Swapping side chains on a minibinder for a Bacteroidota SRPBCC domain-containing protein

The target, an SRPBCC domain-containing protein from Bacteroidota: MKPEKDINKIGLTKDSGYQVGARKTYAVSIEEAWDFLVSERGLNLWLGTINPEVIKVKKTFETAEAAQGKMTVFSPYSHLRMKWQPAGWQHNSTLQIRVIPSKGKTTISVHQDHLLNSAQREEMKAHWQQVLEMFKKELPC

The starting 93-residue minibinder: SPLTRAERLEIIRILRAMHERALAELAAQLNPDADPDERARIEYAFLKLAGLAEEAISYIKQGDKDSAREAVEEMKRDFPDQPEAGELLRRLQ

Here is the predicted structure of the unmutated complex.
């Protein structure tokens, strides 16, 4: 039996580690979704208390809650990719958040990997489900 | 040893081609009528490859050859069928 691979030609192996994905669609423009995501209010919901200008520089940063991160890709109105160590963790995970057009609406799509175990995966799954639900209550309509 | 400007530009060209191909293949393979979990799995795979390519480009532009190499090593480990990673690693030695 050959090694298990994704049949879609890109070939991501199954041994890539623990990961979570989450997505939700909002009745807003790409611009509205992105601007909220990286605003002080939006960041407070998913990342922590931090000046939004700090996360746009490709350097390490720390939130008031002692989460640590480093933005590695910041593409406004499209996506971000960063290393992220939530408060109390001892290692970096990798986070990617993308805003995607969806039939006149906008989907926010979250992918996080380099999680160490199923407990971290369940913690992050619950975190992102709550964040995306709170985004629905706070995004302009 | 530091990369010359010409070496950086060629590595960036290869990484950009990988990035553009990953996004183009995602668009071609995404089926709005497919099972939502299958769609999410496909999106994750392509977006991870694209994200690693962009991360490596960012490190190259910063002059951080070692971090760029680590991103390409992850590409090779997680996406062993992508043909560019071996050549990129040779260029990043």
């Amino acid at each position: 039996m050959k090694p298990e691979k994704d049949i879609n030609k890109i070939g991501l192996t199954k041994d890539s580690g623990y990961q979570v994905g989450a997505r939700k669609t909002y009745a807003v423009s790409i611009e509205e979704a992105w601007d909220f995501l990286v605003s002080e209010r939006g960041l407070n919901l998913w990342l922590g208390t931090i000046n939004p200008e700090v996360i746009k520089v490709k350097k390490t940063f720390e939130t008031a809650e002692a989460a640590q991160g480093k933005m590695t890709v910041f593409s406004p109105y499209s996506h971000l990719r960063m290393k992220w160590q939530p408060a109390g963790w001892q290692h970096n995970s990798t986070l990617q958040i993308r805003v995607i057009p969806s039939k006149g609406k906008t989907t926010i799509s979250v992918h996080q990997d380099h999680l160490l175990n199923s407990a971290q995966r369940e913690e992050m799954k619950a975190h992102w489900q709550q964040v995306l639900e709170m985004f629905k209550k706070e995004l302009p309509c | 040893s530091p990369l010359t400007r010409a070496e950086r530009l060629e590595i960036i060209r290869i990484l950009r081609a990988m990035h553009e191909r990953a996004l183009a293949e995602l668009a071609a393979q995404l089926n709005p009528d497919a099972d939502p979990d299958e769609r999410a799995r496909i999106e994750y795979a392509f977006l991870k490859l694209a994200g690693l390519a962009e991360e490596a480009i960012s490190y190259i532009k910063q002059g951080d050859k070692d971090s760029a190499r680590e991103a390409v090593e992850e590409m090779k480990r997680d996406f062993p069928d992508q043909p560019e990673a071996g050549e990129l690693l040779r260029r990043l030695q």

The binder lays its second helix across the target's strands, meeting the charged side chains of target R23, R81, R98 and D113. Its third helix and the following loop reach target I10, L12, T13 and S16. All structures and binding effects here are model predictions, and experiments might show something different.

Each mutant is built on the current lead, the best design so far, and compared with it. Swaps always refer to binder residues.

Binder Y44 rests against target L12, Q19 and H111 and hydrogen-bonds to Q19 and D113. Binder L47 lies against target R98, with a backbone hydrogen bond to Q96. What is the expected binding outcome of Y44->H + L47->F?

Prediction: Likely improved, and this mutant becomes the current lead. H44 hydrogen-bonds to target Q19 and H111, while F47 keeps the leucine's contacts and also reaches target I100. The ring may help by covering more nonpolar surface, but the swaps arrive together, so neither can take the credit alone.

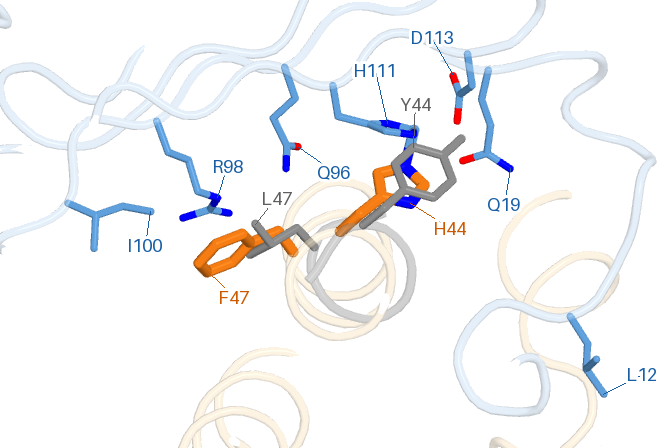
Y44->H + L47->F near target Q19, R98, I100 and H111, with old side chains in gray, new ones in orange and target residues in blue. The close-ups each come from a single predicted structure, whose polar contacts are dashed; the discussion ignores those that don't recur across predictions.

Binder K48 forms a salt bridge with target D113 and a hydrogen bond with S16. Does K48->Y make binding tighter, looser or the same?

Prediction: Much looser in the model, so K48 stays. Tyrosine leans on target D113 and hydrogen-bonds to H114, but the salt bridge is gone, as is the backbone bond from binder F47 to target Q96. A bulky neutral ring is probably a poor partner for this acidic spot.

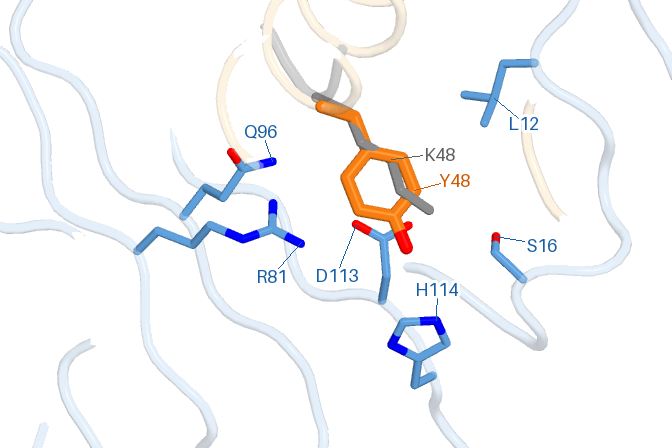
K48->Y with target S16, Q96, D113 and H114.

Binder I42 only grazes target I7. Say we engineer in I42->M: gain, loss or no real change in binding?

Prediction: No real change is expected, and the swap is not kept. Methionine finds no lasting partner on the target, suggesting that this helix position contributes little.

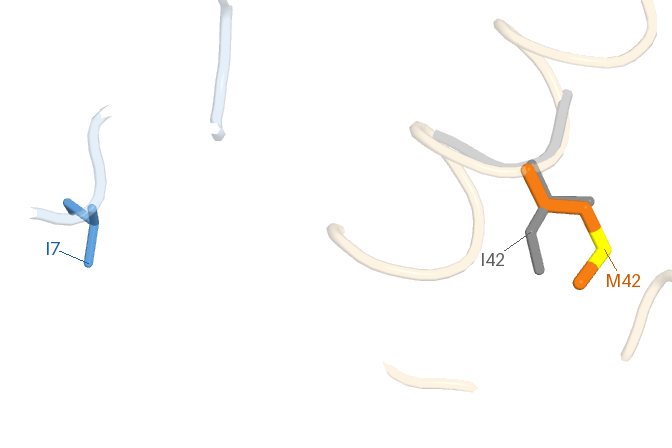
I42->M beside target I7.

Binder Y59 brushes target K70, T72 and K83. Binder E74, on the third helix, hydrogen-bonds to target H114 and sits near the similarly charged D113. Would Y59->R + E74->D hurt how the binder sticks?

Prediction: Yes, it is predicted to hurt badly, and both swaps are dropped. The mutant cannot be placed reliably on the target. Arginine might be repelled by the target lysines, or the shorter aspartate might fall short of H114, but their effects cannot be separated.

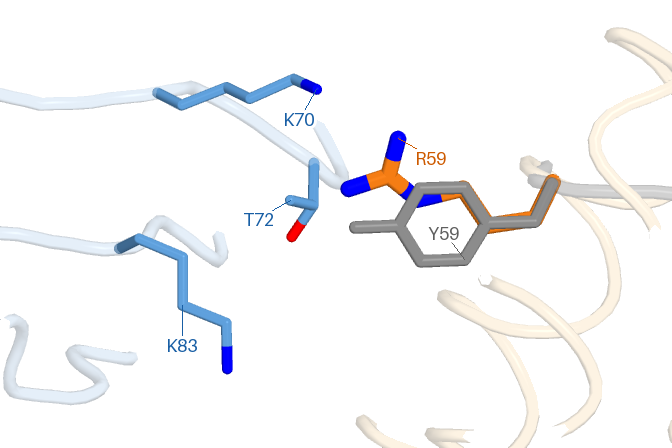
Y59->R with target K70, T72 and K83.

Binder A40 scarcely reaches target R23. Would A40->M disrupt binding?

Prediction: No, it enhances computed binding, and M40 joins the current lead. Methionine lies along target G21, A22 and R23. Glycine leaves the strand's surface exposed, and a long, flexible, nonpolar side chain plausibly fills space there that alanine cannot.

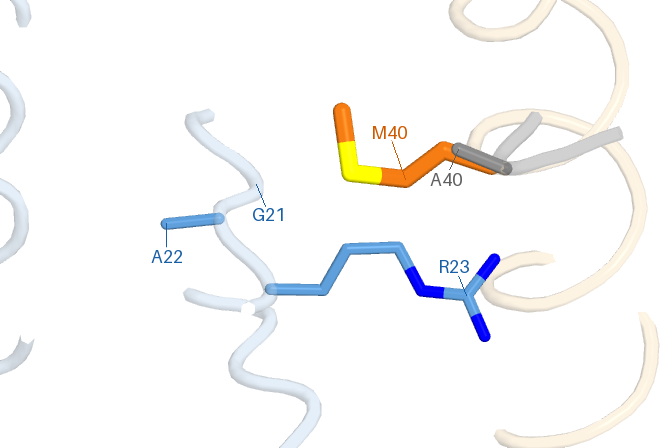
A40->M with target G21, A22 and R23.

Binder F47 covers target R98 and I100, and its backbone bonds to Q96. Could you say whether F47->Y is likely to hurt the interaction?

Prediction: No, the modelled interaction stays about the same, and F47 is retained. Tyrosine makes the same contacts, so the ring appears to do the work, with the hydroxyl merely tolerated.

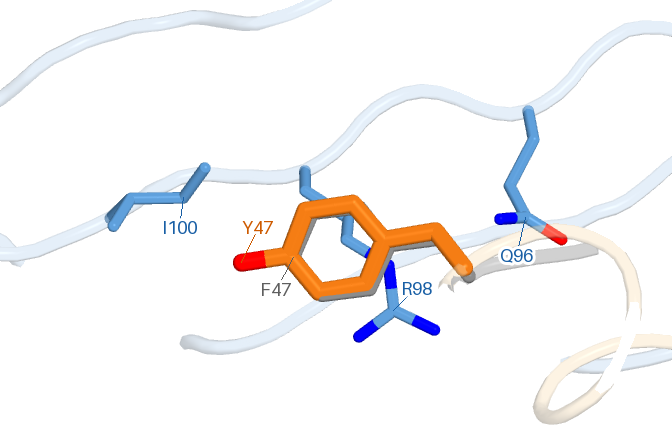
F47->Y with target Q96, R98 and I100.

Binder K48 pairs with target D113 in the current lead. How is K48->R expected to compare?

Prediction: Binding is likely impaired, so lysine remains. Arginine keeps the salt bridge, but the binder shifts. Despite new contacts elsewhere, binder F46 leaves target I10 and binder E55 loses its hydrogen bond to target T72. Taken with the tyrosine result, this suggests that the position needs a slim shape as well as a positive charge.

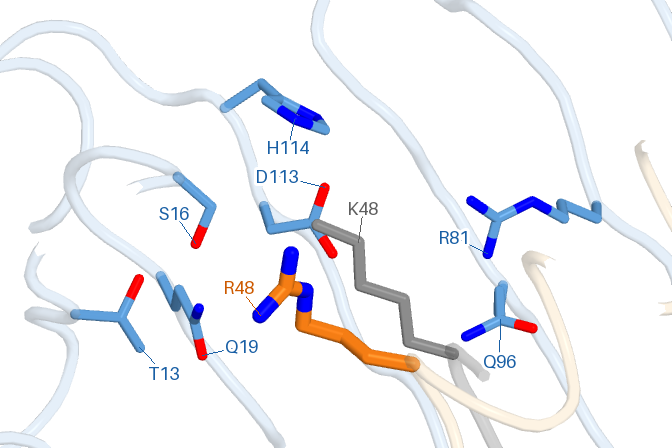
K48->R with target S16, Q19, D113 and H114.

Binder E55 forms a salt bridge with target R81, and both touches and hydrogen-bonds to T72. What is the verdict on E55->G: tighter, looser or the same?

Prediction: Far looser in the model, and the swap is discarded. Glycine only skims target T72 and V73, and binder L52 comes away from target R81. New hydrogen bonds from binder G51 and S58 do not compensate. Losing the charge pair probably matters, and glycine may also destabilize the helix.

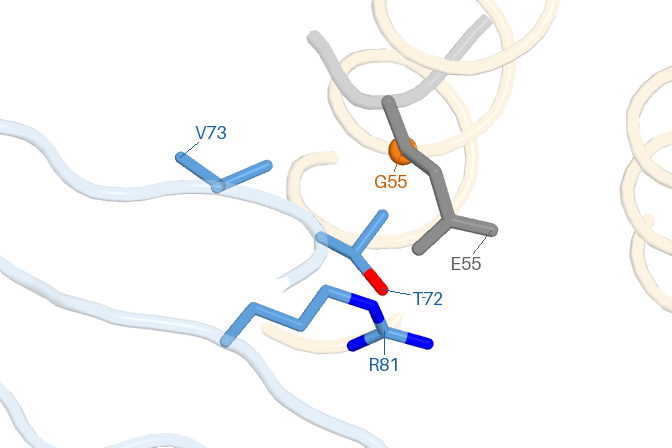
E55->G with target T72, V73 and R81.

Binder H44 now sits against target G21 and H111 and hydrogen-bonds to the backbone of V110. Suppose we restore the starting residue with H44->Y: gain, loss or no real change?

Prediction: No real change in computed binding, so H44 stays. The binder repositions, and tyrosine keeps those partners while adding a bond to the backbone of target A22, a residue that binder M40 stops touching. Either ring seems acceptable. This hints that F47 drives the earlier paired improvement, although M40 has since altered the surroundings.

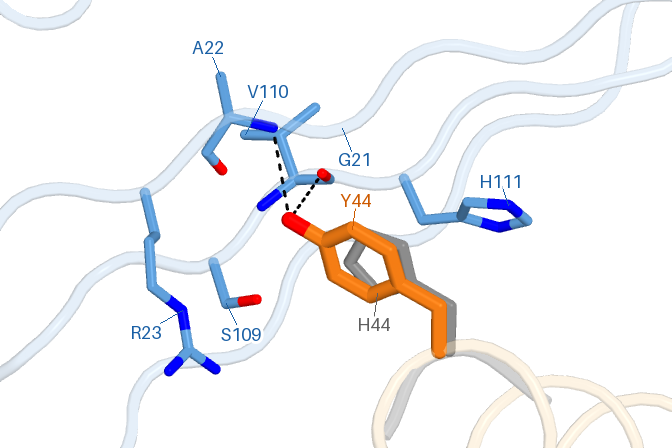
H44->Y with target G21, A22, V110 and H111.

Binder F79, in the loop after the third helix, leans on target I10. Would F79->Y hurt the binder's hold?

Prediction: No, likely no real effect, and the current lead stands. Tyrosine has no persistent target contact, which suggests that this touch on I10 is dispensable.

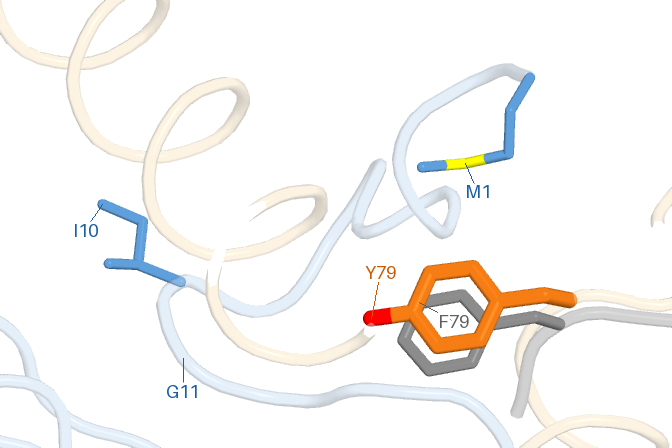
F79->Y with target M1, I10 and G11.

Binder S58 hydrogen-bonds to the target's K58. Would S58->N disrupt binding?

Prediction: No, binding is predicted to improve, and N58 is carried forward. Asparagine bonds to the backbone of target T72 instead. Elsewhere, binder D78 regains a bond to target S16, and binder F46 leaves target I10. The longer amide may reach the strand more comfortably than serine, and a fixed backbone may be a steadier partner than a mobile lysine.

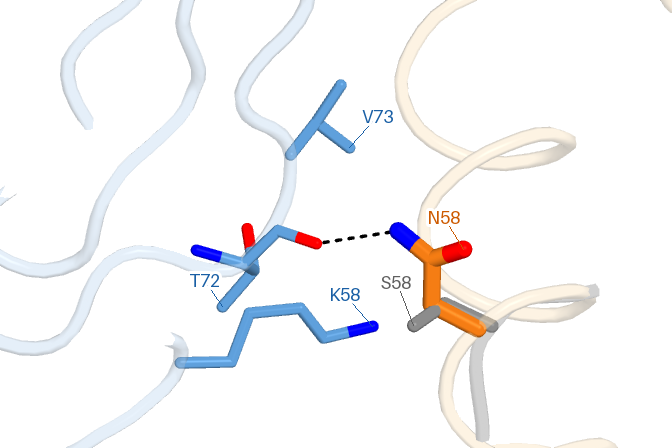
S58->N with target K58, T72 and V73.

Binder R39 has no stable partner on the target. Could you tell me whether R39->V is likely to harm the interaction?

Prediction: No, it probably stays the same, and R39 is kept. Valine just grazes target R23, and the binder shifts, bringing its F79 against target I10. Removing a positive charge near R23 might seem useful, but any repulsion there is apparently minor.

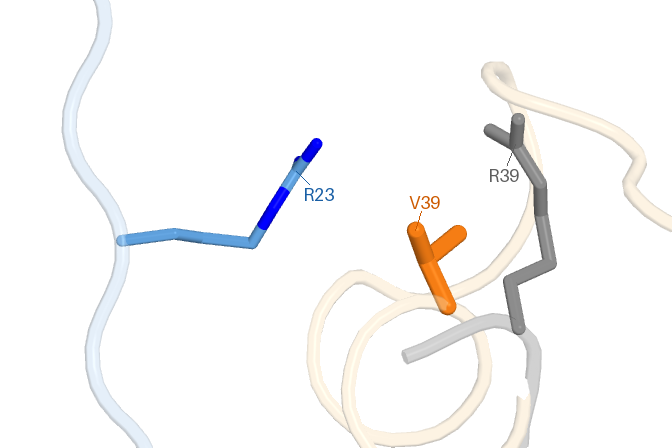
R39->V beside target R23.

In the current lead, which now carries N58, binder F79 makes no lasting target contact. What outcome is expected for F79->Y in this setting?

Prediction: Likely comparable to the current lead, which is unchanged. Tyrosine does not engage the target either, consistent with a peripheral role for this loop position.

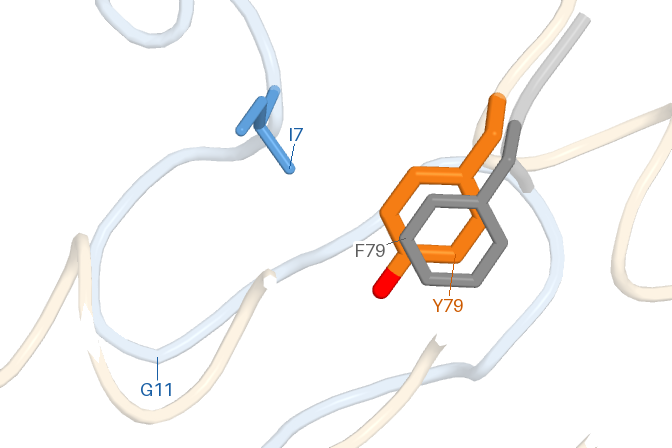
F79->Y with target I7 and G11.

Binder N58 hydrogen-bonds to the backbone of target T72. Is binding tighter, looser or the same with N58->K?

Prediction: Looser in the model, so N58 stays. The binder moves, and the new lysine only brushes target T72 and V73. Unlike serine and asparagine, it forms no hydrogen bond to the target, and its charge may be unwelcome near the target's own K58.

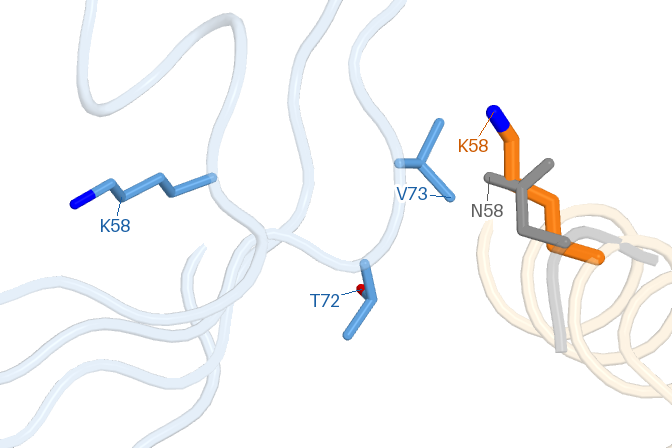
Binder N58->K with target K58, T72 and V73.

Binder E55 still engages target T72 and pairs with R81. Say we introduce E55->H: gain, loss or no real change?

Prediction: A large expected loss, and E55 is retained. No trustworthy bound arrangement emerges, so there are no new contacts to read. Since both tiny glycine and bulky histidine fare so poorly, the likely need is for a carboxylate facing target R81.

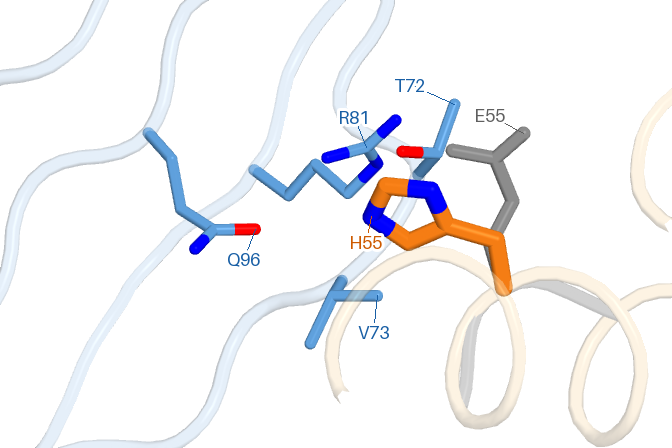
E55->H, overlaid on the earlier design's pose, with target T72, V73, R81 and Q96.

Binder E38, on the second helix, makes no sustained contact with the target. Would E38->Q disrupt binding?

Prediction: No, modelled binding looks undisturbed, and the swap is not adopted. Glutamine also stays unengaged, so the charge here seems unimportant. Contacts return between binder H44 and target V110 and between binder F46 and target I10, without evident benefit.

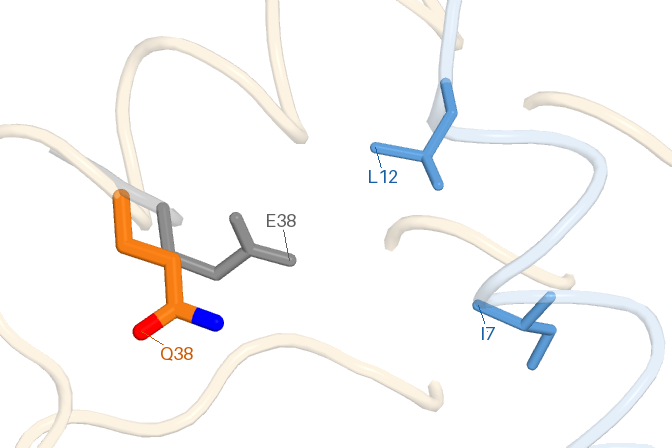
E38->Q with target I7 and L12.

Neither binder F46, on the second helix, nor binder V72, on the third, consistently touches the target in the current lead. Would F46->Y + V72->A hurt how the binder sticks?

Prediction: No, little effect is expected, and neither swap is kept. Y46 settles on target I10, while A72 has no regular partner. The binder shifts, putting its L49 on target I10 and its Q29 on target K9, and its D78 loses the bond to target S16. Extra contact with this stretch again seems to count for little.

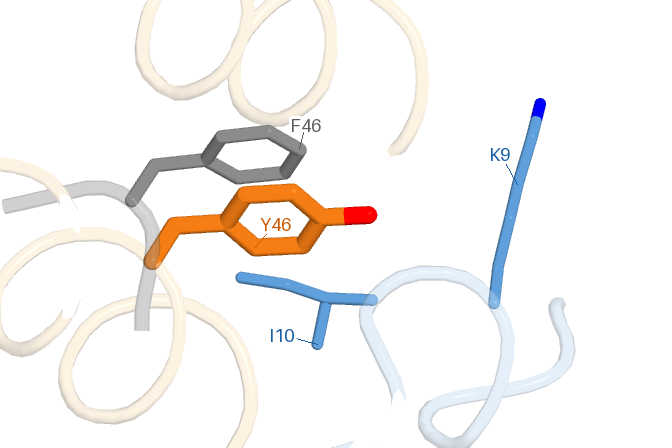
F46->Y with target K9 and I10.

The best design overall carries A40->M + Y44->H + L47->F + S58->N. It is predicted to bind far better than the starting design, with a confidently modelled interface.

Its sequence: SPLTRAERLEIIRILRAMHERALAELAAQLNPDADPDERMRIEHAFFKLAGLAEEAINYIKQGDKDSAREAVEEMKRDFPDQPEAGELLRRLQ

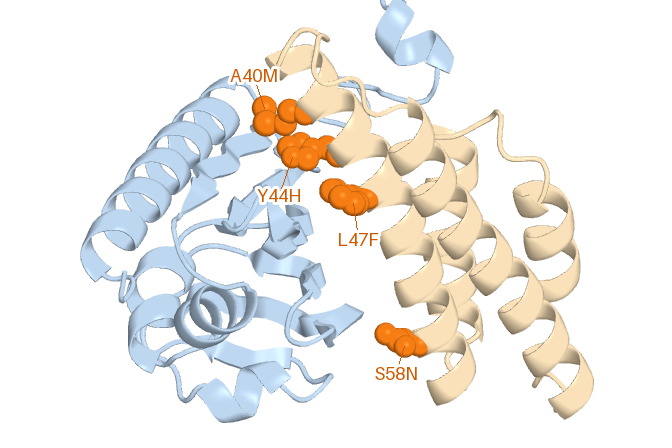
The whole final complex, with the target in pale blue, the binder in pale orange and side chains that differ from the start as orange spheres.

What does this target want from a binder? The predictions favor a helix across its strands, anchored by glutamate at binder position 55, facing target R81 and T72, and lysine at 48, facing target D113. Around these they favor methionine at 40 over target G21 and R23, phenylalanine or tyrosine at 47 over target R98 and I100, histidine or tyrosine at 44 against target H111, and asparagine at 58 for the backbone of target T72. Binder E43, L52 and E54 also line the interface, but their importance is untested.

The predictions argue against removing the acid at binder position 55, putting a bulkier residue at 48 even if it is positive, placing lysine at 58, or combining arginine at 59 with aspartate at 74. The swaps tried at the margins, at binder positions 38, 39, 42, 79 and 46 together with 72, leave expected binding about where it is.